The target was the YjbR protein from Actinopolymorpha, or possibly one domain of it. The site was a patch of beta strands and adjoining loops, offering exposed backbone, small hydrophobic surfaces and charges of both signs. The binder was a nanobody.

The target sequence was: MTAEAPPSDDRQREELIESARIALKSAGYRSHPRVGMAGKQYGIEIPYPSLPEISVVLRCDRWDGRWVFRQTGCRPVADADDLETLIAWVKELVEPPYGIQP

The starting nanobody was: EVQLLESGGGLVQPGGSLRLSCAASGFTVDDYYMSWVRQAPGKGPEWVSGISEGSGSTYYADSVKGRFTISRDNSKNTLYLQMNSLRAEDTAVYYCAREDEDEYGIVRSYRGQGTLVTVSS

Computed backbone of the complex, before any changes:
């Protein structure tokens, strides 16, 4: 049971996370939303394909008036609508010397 | 030591139901983000459902939403996955996981050995 509609920012964040998930899936990377204690999505979790017990969470945050993806405590890795830059960053992060290629 | 023991898997017909259990030891399930992950033959791991620490807010992959329910019983330190309206594509090994996120957003997942669910007519 919910007592009120989510804020406009919460809906925008959910839509951006879903867009990122779809784009990552098309590029061959699994991911899923990450949700906090308040029951709202805050980011996207991207498991390492060759080390399934390790993953990275990218927060979907406002940064200087723009939506971005970033690791906690770090500068943005991509504008949230720049899915090509996001995919490139994920590729560099999760494709270690284990030889996984698109 | 952190241990997770999944059980309740088996053979079921399409449309059937199963309840998976995950007995945890070495930690309190209420204190951690807990999840179910599945791996179908020949595929990579797929996140199925999560439950937040404390409040117990629940979340589901689109492929299982409306059919699966994650829950926990803190008195038994046990996580559950109720699976209804099962389909052939739900066939997989199901893993219970505790997920620890560090200050940089790196998550370490502690998973059990898994329990096999086979959905076949």
């Amino acid at each position: 049971m919910t007592a009120e509609a989510p804020p406009s920012d919460d809906r925008q964040r959910e839509e951006l996370i879903e867009s990122a998930r779809i784009a990552l899936k098309s590029a061959g990377y699994r991911s899923h939303p990450r949700v906090g204690m308040a029951g709202k999505q805050y980011g996207i979790e991207i498991p390492y394909p060759s080390l399934p017990e390790i993953s990275v969470v990218l927060r979907c945050d406002r940064w200087d008036g723009r939506w971005v993806f970033r690791q906690t405590g770090c500068r943005p890795v991509a504008d949230a609508d720049d899915l090509e830059t996001l995919i490139a960053w994920v590729k560099e992060l999760v494709e270690p010397p284990y030889g996984i290629q698109p | 030591e952190v241990q997770l023991l999944e059980s309740g898997g088996g053979l079921v017909q399409p449309g059937g139901s199963l309840r998976l259990s995950c007995a945890a030891s070495g930690f309190t399930v209420d204190d951690y983000y807990m999840s179910w992950v599945r791996q179908a033959p020949g595929k990579g791991p797929e996140w199925v459902s999560g439950i937040s620490e404390g409040s117990g807010s629940t979340y589901y992959a689109d492929s299982v939403k409306g059919r699966f329910t994650i829950s926990r019983d803190n008195s038994k330190n046990t996580l559950y996955l109720q699976m209804n309206s099962l389909r052939a594509e739900d066939t997989a090994v199901y893993y219970c996981a505790r997920e620890d996120e560090d200050e940089y957003g790196i998550v370490r997942s502690y998973r059990g050995q898994g329990t096999l669910v086979t959905v076949s007519s």

Residues are numbered sequentially along each chain, without an antibody numbering scheme. Every gain, loss and unchanged result I describe was estimated by computation rather than measured, and so was every structure.

At the start, the binder's CDR3 ran alongside target residues Glu53 to Val57, pairing backbone to backbone. Its CDR2 met the target stretch from Val35 to Gly39, while binder Tyr33, Glu99 and Glu101 gathered around target Arg34. Each step altered the working design, meaning the best one so far.

We begin with p.Tyr59Phe/p.Arg108Asn, for which predicted affinity fell. Binder Tyr59 had rested on target Val35 and Gly39, hydrogen bonding to the latter's backbone, and binder Arg108 had lain against target Ile54. Phenylalanine lacks the hydroxyl and asparagine lacks arginine's reach, so either could have mattered, but the variant could not be placed reliably.

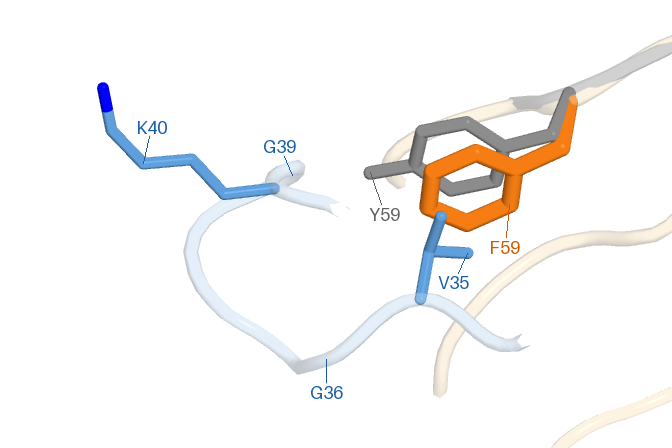
Binder p.Tyr59Phe is overlaid on the earlier pose, with the old side chain gray, the new one orange, and target Val35, Gly36, Gly39 and Lys40 blue. The close-ups each come from a single predicted structure, whose polar contacts are dashed; the text goes by what most predictions agree on, which may be fewer bonds.

With p.Glu99Tyr, predicted affinity also fell. Binder Glu99, in CDR3, had formed a salt bridge with target Arg34 while sitting near the like charge of target Glu45. No dependable arrangement emerged for tyrosine, whose ring may have been too bulky for this polar spot.

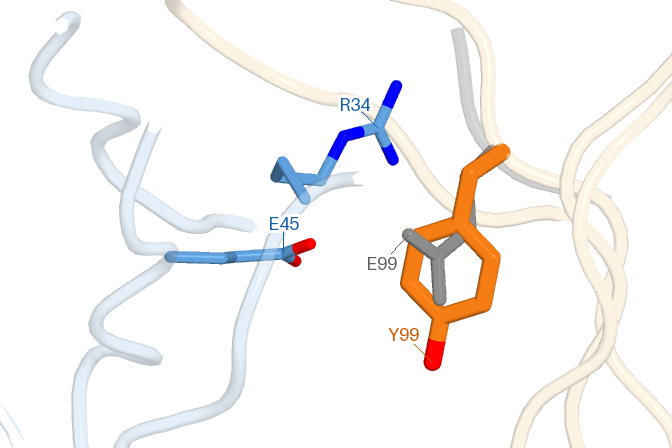
Binder p.Glu99Tyr is shown with target Arg34 and Glu45.

The substitution p.Glu103Ala left predicted affinity about the same. This CDR3 position only grazed target Thr72, whether as glutamate or alanine, so its charge seemed to contribute little. The starting nanobody remained the working design.

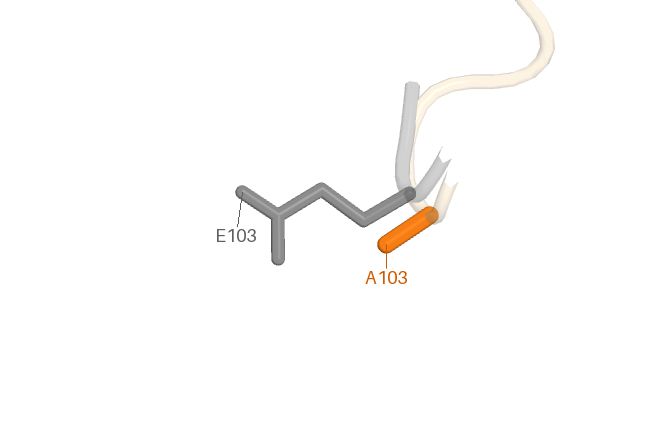
Binder p.Glu103Ala is shown with no target residue near enough to draw.

Next came p.Glu53Leu/p.Val107Asn, and predicted affinity fell. Binder Glu53, in CDR2, had leaned on target Met37, and binder Val107, in CDR3, had paired its backbone with target Ser55. Asparagine favors strands less than valine does, which might have loosened that pairing, though the new contacts were uncertain and the two effects could not be separated.

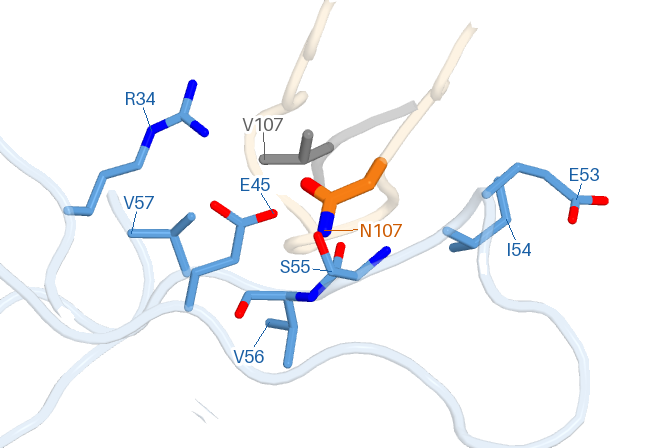
Binder p.Val107Asn is overlaid on the earlier pose, beside target Arg34, Glu45 and Glu53 through Val57.

Predicted affinity fell with p.Val107Leu as well. The model gave no trustworthy position for this variant, leaving the backbone bond to target Ser55 in doubt. Since leucine is also hydrophobic, I infer that valine's compact, beta-branched shape mattered.

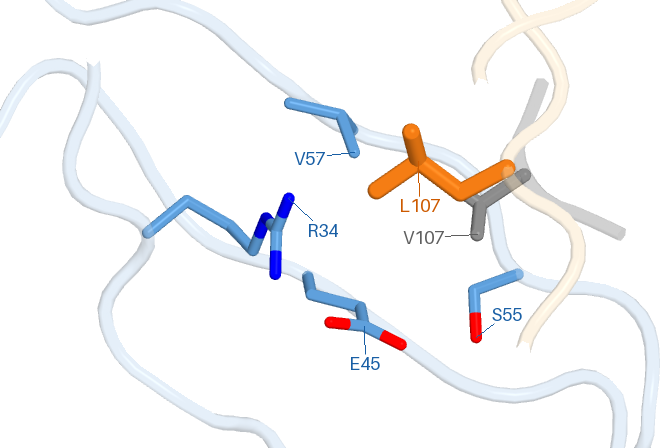
Binder p.Val107Leu appears among target Arg34, Glu45, Ser55 and Val57.

After p.Glu99Arg/p.Ile106Leu, predicted affinity fell. Arginine replaced a salt-bridge partner of target Arg34 with a potentially repelling charge, while leucine reshaped the CDR3 side chain that had rested on target Val56. Without a reliable complex, neither could be singled out.

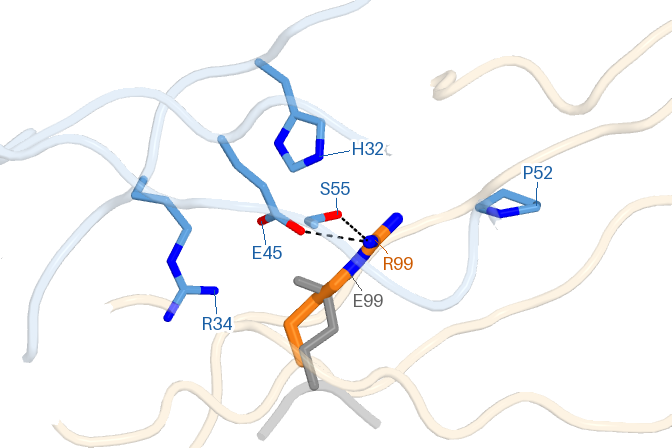
Binder p.Glu99Arg is shown with target His32, Arg34, Glu45, Pro52 and Ser55.

With p.Ser52Pro, predicted affinity rose sharply, and this became the working design. The binder's serine, in CDR2, had only brushed target Gly36 and Met37, whereas proline settled against target Val35 and Gly36. Elsewhere, binder Ser55 gained packing with target Met37, binder Tyr59 a hydrogen bond to target Gln41, and binder Ile106 a contact with target Pro97. Proline's ring supplies a nonpolar surface and restricts the backbone, so it may have both filled a gap and steadied CDR2.

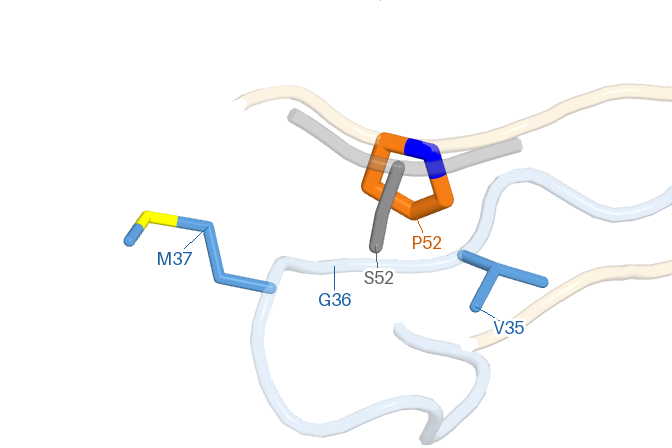
Binder p.Ser52Pro is shown beside target Val35, Gly36 and Met37.

The next step was p.Glu99Gln, and predicted affinity rose. The binder gave up a salt bridge to target Arg34 but now hydrogen bonded to both that residue and target Glu45, while binder Ile106 lost touch with target Pro97. A neutral amide can donate and accept hydrogen bonds, so it probably suited these opposite charges, relieving repulsion with little change in size. Glutamine was carried forward.

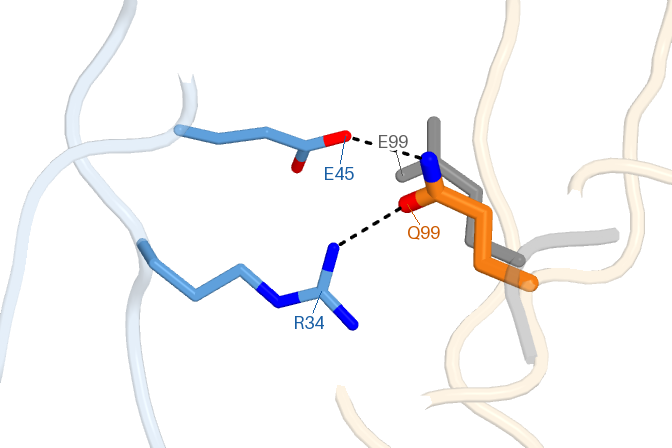
Binder p.Glu99Gln is shown with target Arg34 and Glu45.

For p.Glu101Val/p.Ile106Asp, predicted affinity fell steeply. Binder Glu101 had made a salt bridge to target Arg34, a hydrogen bond to target Tyr42 and contact with target Val57, while binder Ile106 had covered target Val56. Valine cannot supply those polar bonds, and aspartate is a poor partner for a hydrophobic surface. Either could explain the fall, though the variant's placement was unresolved.

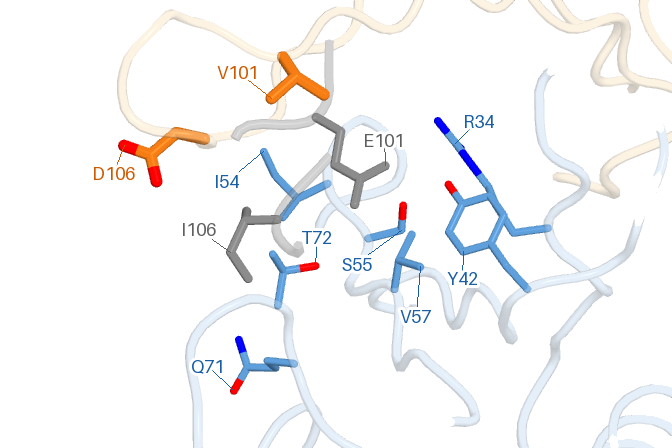
Binder p.Glu101Val/p.Ile106Asp is overlaid on the earlier pose, near target Arg34, Tyr42, Ile54, Val57 and Gln71.

Then came p.Tyr33His/p.Glu103Ala, and predicted affinity rose, so both substitutions joined the working design. Binder His33, in CDR1, lay against target Arg34 as tyrosine had, and binder Ala103 stayed at the fringe by target Thr72. Binder Tyr59 gained contact with target Arg34 and lost its hydrogen bond to target Gln41. Alanine's earlier neutral result points toward histidine, but that was in a different background, and the contacts offered no clear explanation.

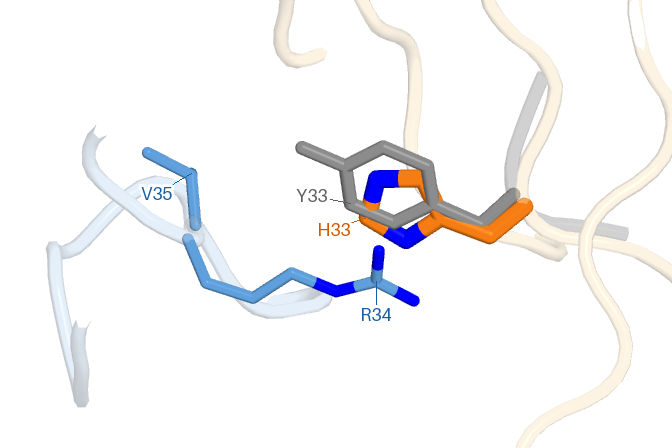
Binder p.Tyr33His appears beside target Arg34 and Val35.

With p.Pro52Ala/p.Ser109Arg, predicted affinity fell a long way. Binder Arg109, in CDR3, kept serine's backbone pairing and packing with target Glu53. It added a salt bridge to target Glu45 and hydrogen bonds to the target's His32, Ser55 and Pro52 backbone. However, binder Ala52 made no lasting contact, binder Ser55 lost its bond to the target Met37 backbone, and binder Gln99 lost its bond to target Glu45. Removing proline, competition for target Glu45, or both may have outweighed the new bonds.

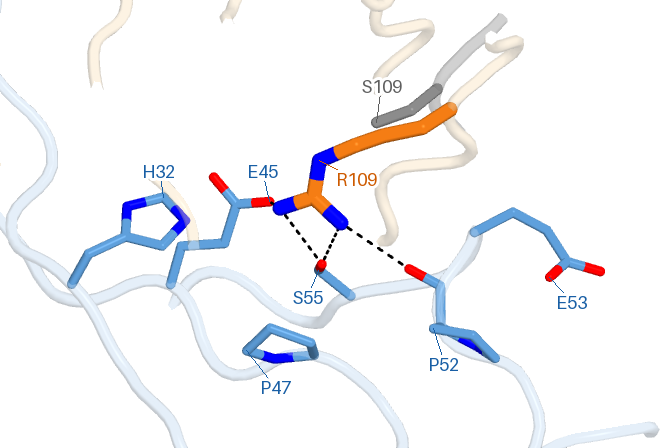
Binder p.Ser109Arg is shown among target His32, Glu45, Pro52, Glu53 and Ser55.

The pair p.Pro52Tyr/p.Gly105Met brought a large fall in predicted affinity. Binder Pro52 had fitted against target Val35 and Gly36, and binder Gly105, in CDR3, had paired with the backbone of target Val57. Both replacements added bulk at close approaches, making crowding plausible, although no convincing complex was available to confirm it.

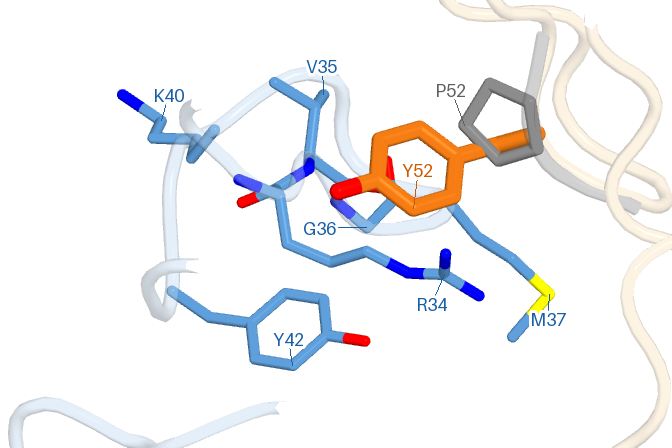
Binder p.Pro52Tyr is overlaid on the earlier pose, with target Arg34 through Met37, Lys40 and Tyr42.

Predicted affinity fell sharply with p.Ser109Asp. Binder Ser109 had lain against target Glu53 and bonded to its backbone, with target Glu45 nearby. The new geometry was uncertain, but a negative charge beside those acids would likely have been repelled.

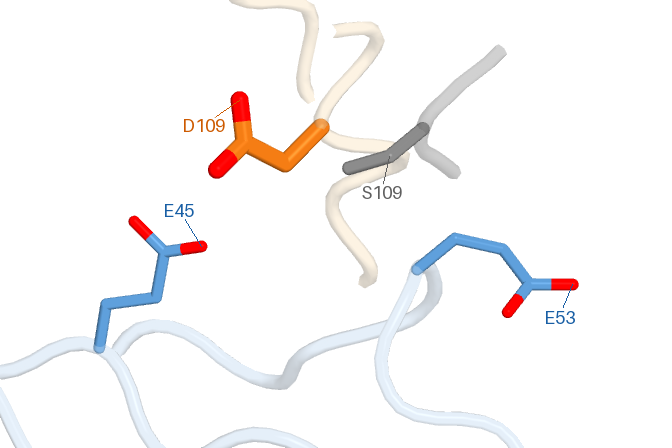
Binder p.Ser109Asp is shown with target Glu45 and Glu53.

Following p.Gln99Ala/p.Tyr104Ile, predicted affinity fell. Binder Ala99 offered only a backbone hydrogen bond to target Arg34, where glutamine had engaged both target Arg34 and Glu45. Binder Ile104, also in CDR3, preserved tyrosine's backbone bond to target Gln71. The missing amide is a plausible cause, but losing the aromatic ring could also have contributed.

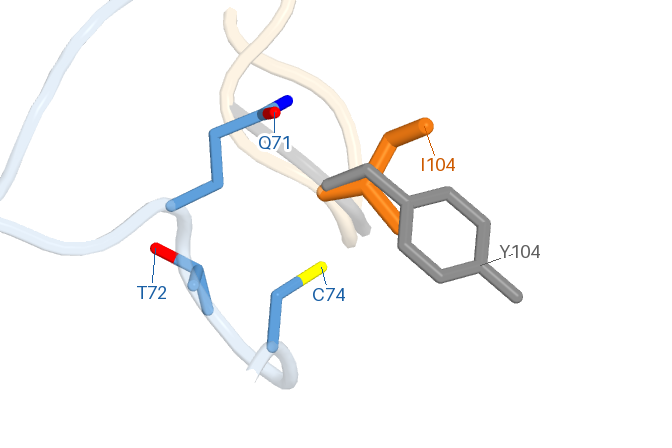
Binder p.Tyr104Ile appears near target Gln71, Thr72 and Cys74.

When p.Pro52Trp/p.Gly105Trp was tried, predicted affinity fell heavily. The largest side chain now stood in for both the proline against target Val35 and Gly36 and the glycine paired with target Val57. The model could not settle on an arrangement, and again I suspect too little room at one or both positions.

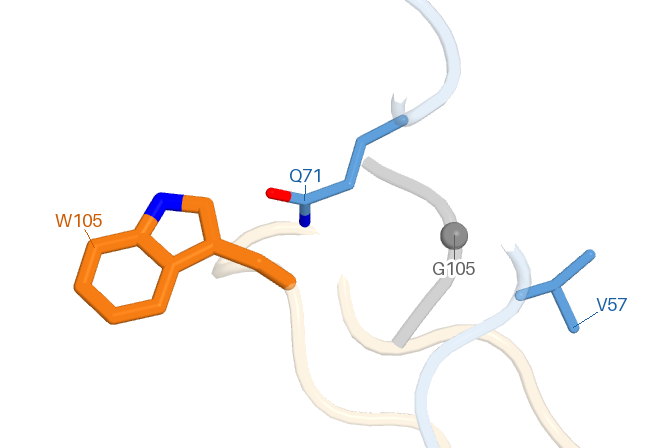
Binder p.Gly105Trp is overlaid on the earlier pose, beside target Val57 and Gln71.

With the reversion p.Pro52Ser, predicted affinity fell. Serine merely skimmed target Val35, Gly36 and Met37, and binder Ser55 no longer nestled against target Met37. This mirrored the forward substitution and supported a contribution from proline itself.

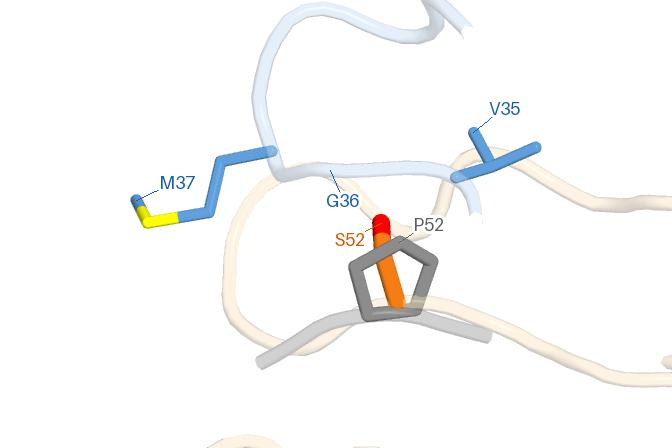
Binder p.Pro52Ser is shown beside target Val35, Gly36 and Met37.

The step p.Val107Ile/p.Ser109Phe produced a steep fall in predicted affinity. These binder positions had paired with the backbones of target Ser55 and Glu53, respectively. Isoleucine kept valine's branching but added a carbon, and phenylalanine added a whole ring. Either might have disturbed the pairing, though the predicted structure was too uncertain to say.

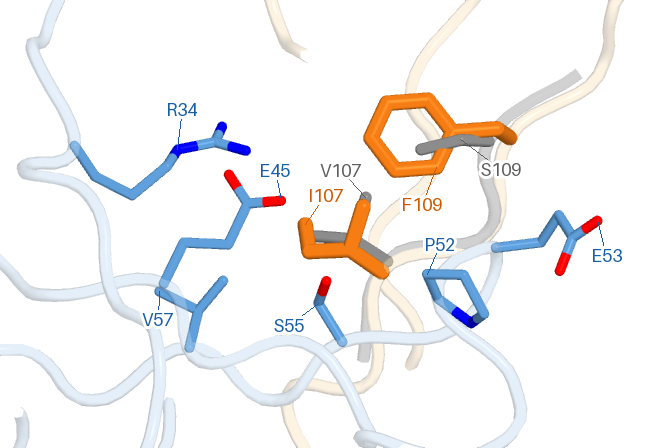
Binder p.Val107Ile/p.Ser109Phe is shown with target Arg34, Glu45, Glu53, Ser55 and Val57.

For p.Val107Tyr, predicted affinity fell sharply. Tyrosine retained the backbone bond to target Ser55 and gained packing against target Arg34 and Val57, but binder Glu101 lost its salt bridge to target Arg34. The ring seems to have disrupted an interaction worth more than the packing it added.

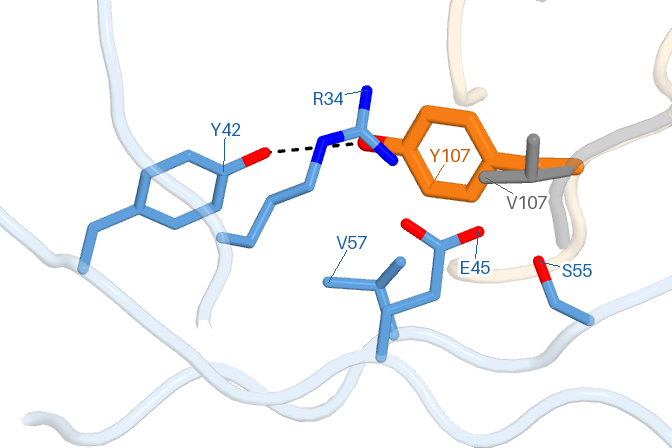
Binder p.Val107Tyr appears among target Arg34, Tyr42, Glu45, Ser55 and Val57.

The best design overall carried p.Tyr33His/p.Ser52Pro/p.Glu99Gln/p.Glu103Ala. Its predicted affinity was far above that of the start, and its interface was modelled with confidence.

Its sequence was: EVQLLESGGGLVQPGGSLRLSCAASGFTVDDYHMSWVRQAPGKGPEWVSGIPEGSGSTYYADSVKGRFTISRDNSKNTLYLQMNSLRAEDTAVYYCARQDEDAYGIVRSYRGQGTLVTVSS

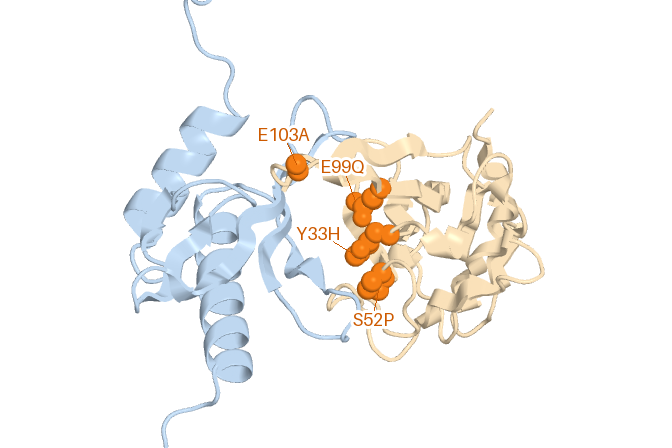
The whole final complex shows the target in pale blue and the binder in pale orange, with side chains that differ from the start as orange spheres.

So what did this target want from a binder? The predictions favored a CDR3 that paired with the target backbone through small residues: binder Gly105, Val107 and Ser109, with hydrophobic Ile106 against target Val56. Around target Arg34, they favored a neutral amide at binder position 99 that also reached target Glu45, alongside binder Glu101's salt bridge and binder His33's ring. In CDR2, they favored proline at binder position 52 against target Val35 and Gly36, with aromatic binder Tyr59 nearby. The evidence was most direct for binder positions 52, 99, 107 and 109, since the others here changed only in pairs.

The predictions argued against enlarging binder Val107, placing an acid at binder position 109, putting a bulky ring at 99, or giving up the proline at 52. They also disfavored gaining new contacts at the expense of the polar network around target Arg34 and Glu45.